The target is vacuolar ATP synthase subunit E from Agaricomycotina.

Target sequence: MASRGLSEEEALTEMNKMVAFIKQEAQEKAREIKAKLVKQEQQAIDAQYEKKRKGAEVAQKIAQSNLTNKARLRLLSRREEHLQDLFSTARSAISSLSQDSDRYTKFLEDVILQGFLSILEPEVKVFSRPQDVNTAKVAASRAAEGYKSISGKSVSFTVEGTLSGDLAGGVKLISGSNRISLDNTLDERLRLLEDRMLPEIRKDLFGINENRKFYT

Starting nanobody (VHH), numbered sequentially along the chain: QVQLQESGGGLVQAGGSLRLSCTTSGFTYSYGDSSWFRQAPGEEREFVGAIPGEIDLTDYADSVKGRFTISRDNAKNTFYLQMNSLKTEDTAVYYCAKASNTIRVDEEENYKYWGQGTQVTVSS

All structures and binding effects described here are computed predictions rather than measurements.

The first variant is G53→S + I55→V, in the binder's CDR2. G53 only grazes target K172, while I55 rests against target F127, L163, K172 and I174. Predicted binding is improved, and this variant becomes the template, the best design so far and the basis for further substitutions. S53 hydrogen-bonds to K172 through both backbone and side chain, and the smaller V55 stays against F127 and K172. The hydrogen bonds are the likelier source of the gain, though neither substitution is tested alone.

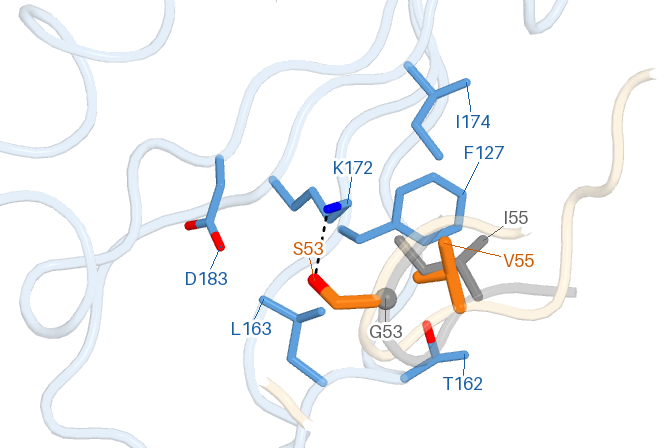
G53→S + I55→V near target F127, L163, K172 and I174, with old side chains in gray, new ones in orange and target residues in blue. Dashes in these pictures mark polar contacts in a single prediction; some don't hold up in repeat predictions, and the text doesn't count them.

S53→W replaces the serine bonded to target K172 with a large aromatic residue. This is expected to hurt, so S53 stays. W53 cannot be placed reliably in the model. Losing the hydroxyl and crowding the lysine are both plausible causes.

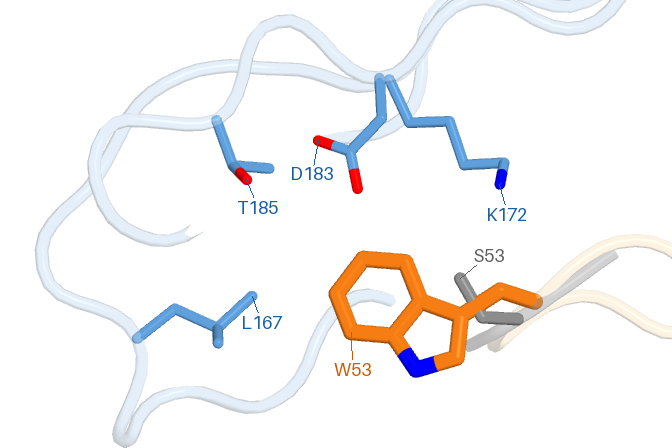
S53→W beside target L167, K172, D183 and T185.

D59→F changes a CDR2 aspartate that lies against target N178 and R179 and forms a salt bridge with the latter. The result is a large predicted gain, and F59 joins the template. The ring contacts the same loop residues, and elsewhere binder K112 gains a salt bridge with target D195. A broad aromatic face may cover the asparagine and arginine well enough to outweigh the lost charge pair, which is often worth little when exposed to water.

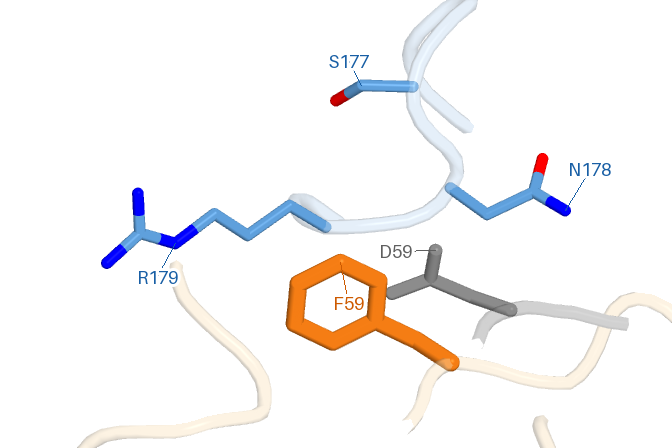
D59→F at the target loop of S177, N178 and R179.

In CDR3, R104→W removes a positive charge that sits close to another, target R179. Predicted binding is sharply reduced, and the template keeps R104. Although W104 lies against target R179 and I180, binder V55 loses a contact it has in the template with target I174, and binder N101 loses one with target L192. Accommodating the bulky ring probably disturbs the fit elsewhere, at a cost greater than any relief from repulsion.

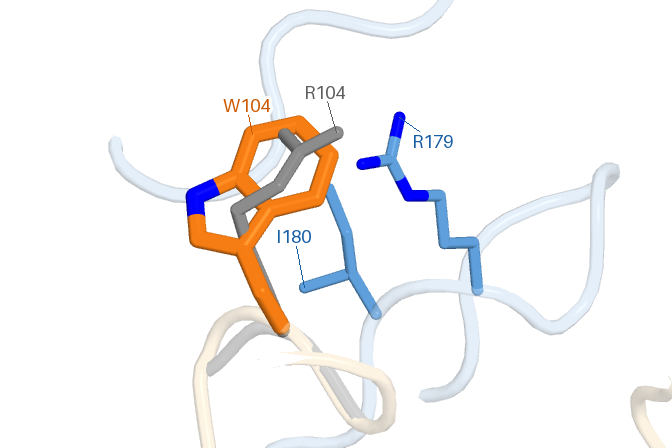
R104→W near target R179 and I180, with the old binder overlaid on the new pose.

E54→G + A99→G removes two side chains. E54 touches target L163 and hydrogen-bonds to the backbone of target S164, whereas A99 in CDR3 has no consistent partner. The pair is predicted to be neutral and is not carried forward. G54 only brushes target T162 and L163. Binder P52 and L57 gain contacts with target S181 and N178, respectively, while binder N101 loses target L192. These changes may cancel, or the glutamate may simply contribute little.

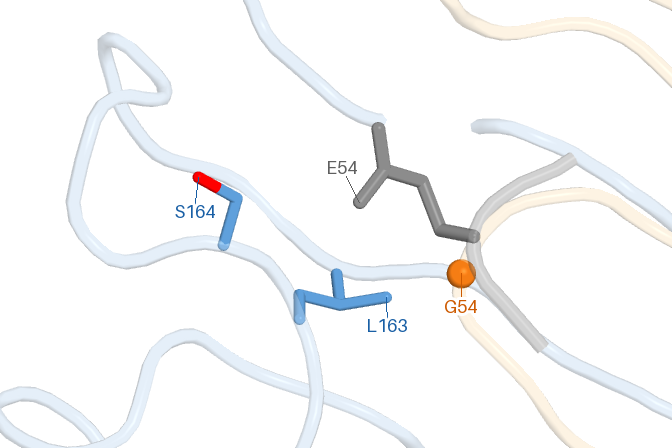
E54→G beside target L163 and S164.

E54→L exchanges the same glutamate, with its contacts to target L163 and S164, for a hydrophobic residue. This is predicted to be beneficial, and L54 enters the template. The leucine makes only light contact with target L163, L167, K172, D183 and T185. Binder Y31 settles against target R191, and the salt bridge from binder K112 to target D195 disappears. Leucine may suit a patch containing leucines and an aspartate better than an acid does, but such faint contacts do not fully explain the gain.

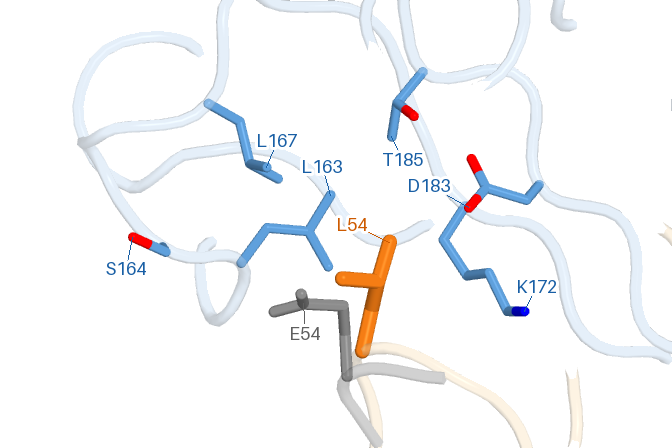
E54→L among target L163, S164, L167, K172, D183 and T185.

N101→Q lengthens a CDR3 amide that skims target L182, D183, E188 and L192. Predicted binding is essentially unchanged, and N101 is retained. Q101 makes firmer contact with the helical residue L192, apparently too small an addition to matter.

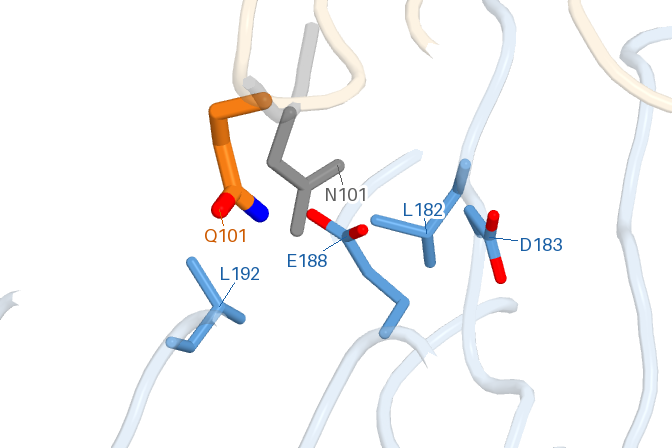
N101→Q near target L182, D183, E188 and L192.

F59→D puts aspartate back where the ring lies against target N178 and R179. A predicted loss follows, so F59 remains. Here D59 contacts only N178 and does not recover its salt bridge. Exchanges in both directions thus suggest that this loop prefers an aromatic surface to a complementary charge at position 59.

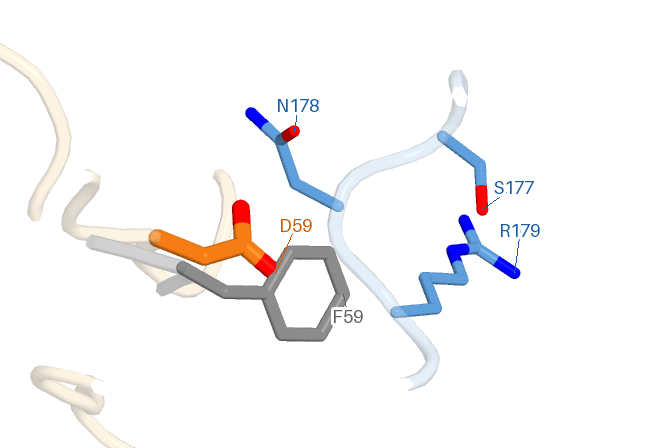
F59→D beside target S177, N178 and R179.

Y31→Q replaces the CDR1 tyrosine that leans on target R191. The predicted effect is neutral, leaving the template as it is. Q31 finds no lasting contact with the target, which suggests that the tyrosine's contact is dispensable.

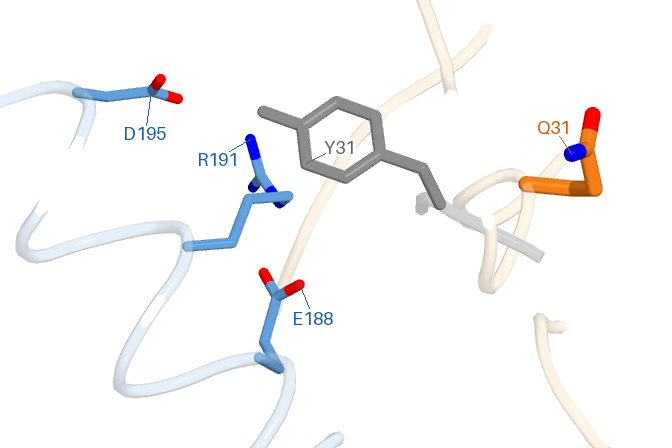
Y31→Q near target E188, R191 and D195.

L54→N + N101→K alters two loosely engaged residues: L54, near target L163, L167 and K172, and N101, near target E188 and L192. Together they are predicted to be deleterious, and neither is kept. N54 merely grazes target T162 and L163, and K101 finds no stable partner despite the nearby acids. The cost could come from losing hydrophobic surface at 54 or from adding an unpaired charge at 101, and this variant cannot separate the two.

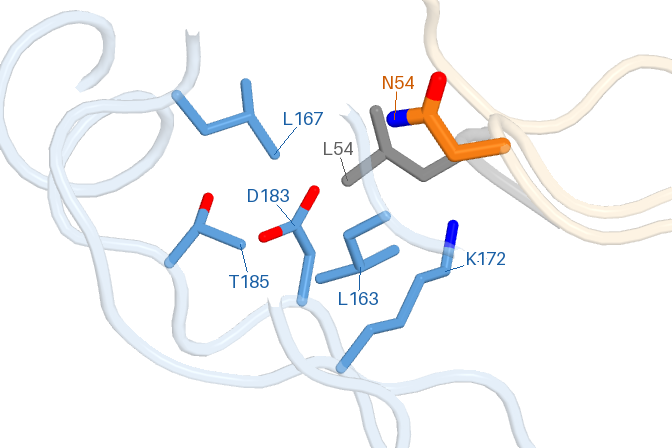
L54→N among target L163, L167, K172, D183 and T185.

S100→R puts a long, basic side chain in place of a CDR3 serine in faint contact with target E188 and L192. There is no clear predicted gain or loss, and S100 stays. R100 lies along target L192 and D195 and forms a salt bridge with D195, while binder N101 gains contact with target D183. The cost of desolvating and ordering a flexible arginine may offset these additions.

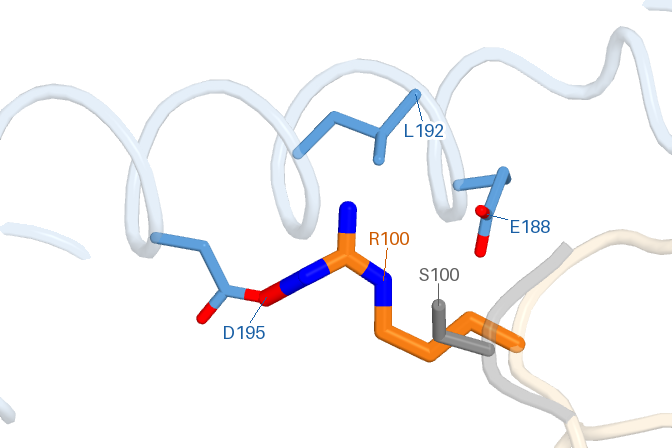
S100→R near target E188, L192 and D195, with the old binder overlaid on the new pose.

S100→V + T102→S changes that same serine along with a threonine that lightly touches target S181 and L182. Predicted binding stays about the same, and the pair is set aside. The backbone of V100 hydrogen-bonds to target R191, and S102 keeps only a marginal contact with S181. Both side chains seem peripheral, although opposing effects cannot be excluded.

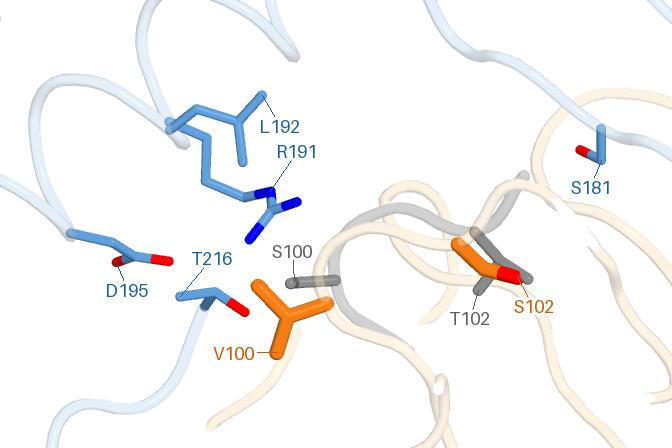
S100→V + T102→S near target S181, R191, L192 and D195.

Y31→E + L57→Q replaces the tyrosine on target R191 and a CDR2 leucine seated on target F127 and I174. The predicted loss is large, and the template keeps both original residues. The binder shifts its pose, with E31 just reaching target K172 and Q57 hydrogen-bonding to target N178. Binder L54 moves onto target F127 and K172, and binder V55 onto N178. Meanwhile, K172 loses its salt bridge with binder D33 and its hydrogen bonds with binder S53. A polar residue at 57 plausibly releases CDR2 from the hydrophobic patch, but the new charge at 31 may also contribute.

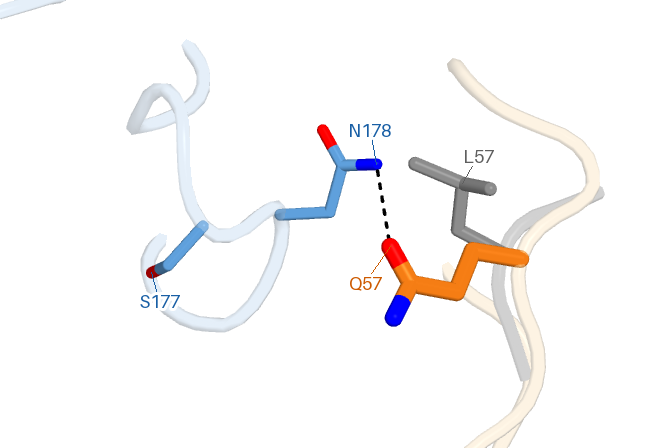
L57→Q near target S177 and N178, with the old binder overlaid on the new pose.

L57→I swaps the leucine on target F127 and I174 for its isomer. It is expected neither to help nor to hurt, and L57 is retained. I57 preserves both contacts and adds target N178, while binder T28 and P52 come against target R191 and S181, respectively. Either branched side chain appears to cover the hydrophobic patch adequately.

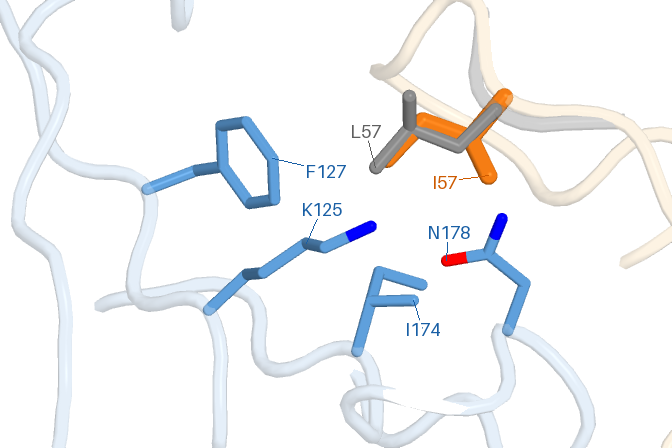
L57→I beside target K125, F127, I174 and N178.

Y31→R introduces a positive charge where the tyrosine meets target R191. Predicted binding is about level with the template, which keeps Y31. R31 forms a salt bridge with target D183 but also sits near the positive R191, so attraction and repulsion may balance.

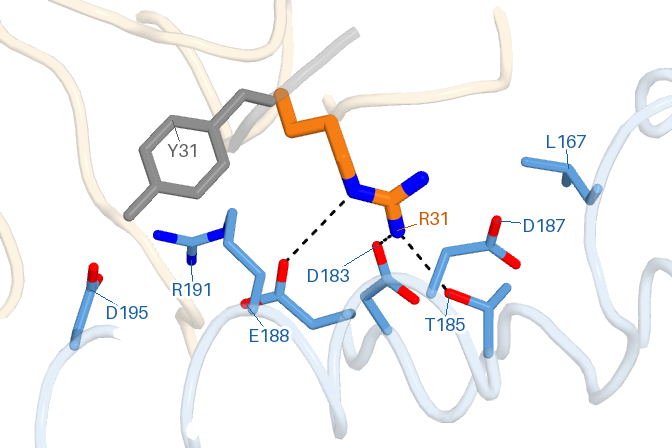
Y31→R among target L167, D183, E188 and R191.

The best design overall carries G53→S + E54→L + I55→V + D59→F. Its predicted binding is greatly improved over the start, and its interface is modelled with confidence.

Final sequence: QVQLQESGGGLVQAGGSLRLSCTTSGFTYSYGDSSWFRQAPGEEREFVGAIPSLVDLTFYADSVKGRFTISRDNAKNTFYLQMNSLKTEDTAVYYCAKASNTIRVDEEENYKYWGQGTQVTVSS

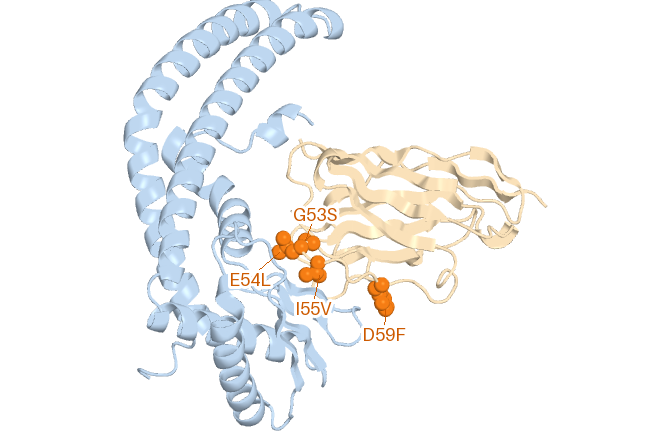
The whole final complex, with the target in pale blue, the binder in pale orange and the side chains that differ from the start as orange spheres.

The predictions favor a binder that engages the target's strands around F127, K172, I174 and S181, together with the loop at N178 and R179. In the binder's CDR2, this means compact hydrophobic residues, P52, V55 and leucine or isoleucine at 57, over the patch formed by target F127 and I174. Leucine is preferred to glutamate at 54, and phenylalanine at 59 gives the clearest predicted benefit.

Polar contacts complete the modelled interface. Target K172 is held by the binder's acidic D33 and small, hydrogen-bonding S53. In CDR3, binder I103 and V105 pair backbone to backbone with target S181 and R179, and binder D106 forms a salt bridge with R179, although these three positions, like 33 and 52, are not varied.

The predictions argue against tryptophan at binder positions 53 or 104, aspartate at 59, and the polar combinations Y31→E + L57→Q and L54→N + N101→K. Extra contacts from binder positions 31, 100 and 101, even salt bridges, bring no predicted gain, so preserving the fit on the strands and loop takes priority over reaching toward the neighboring helix.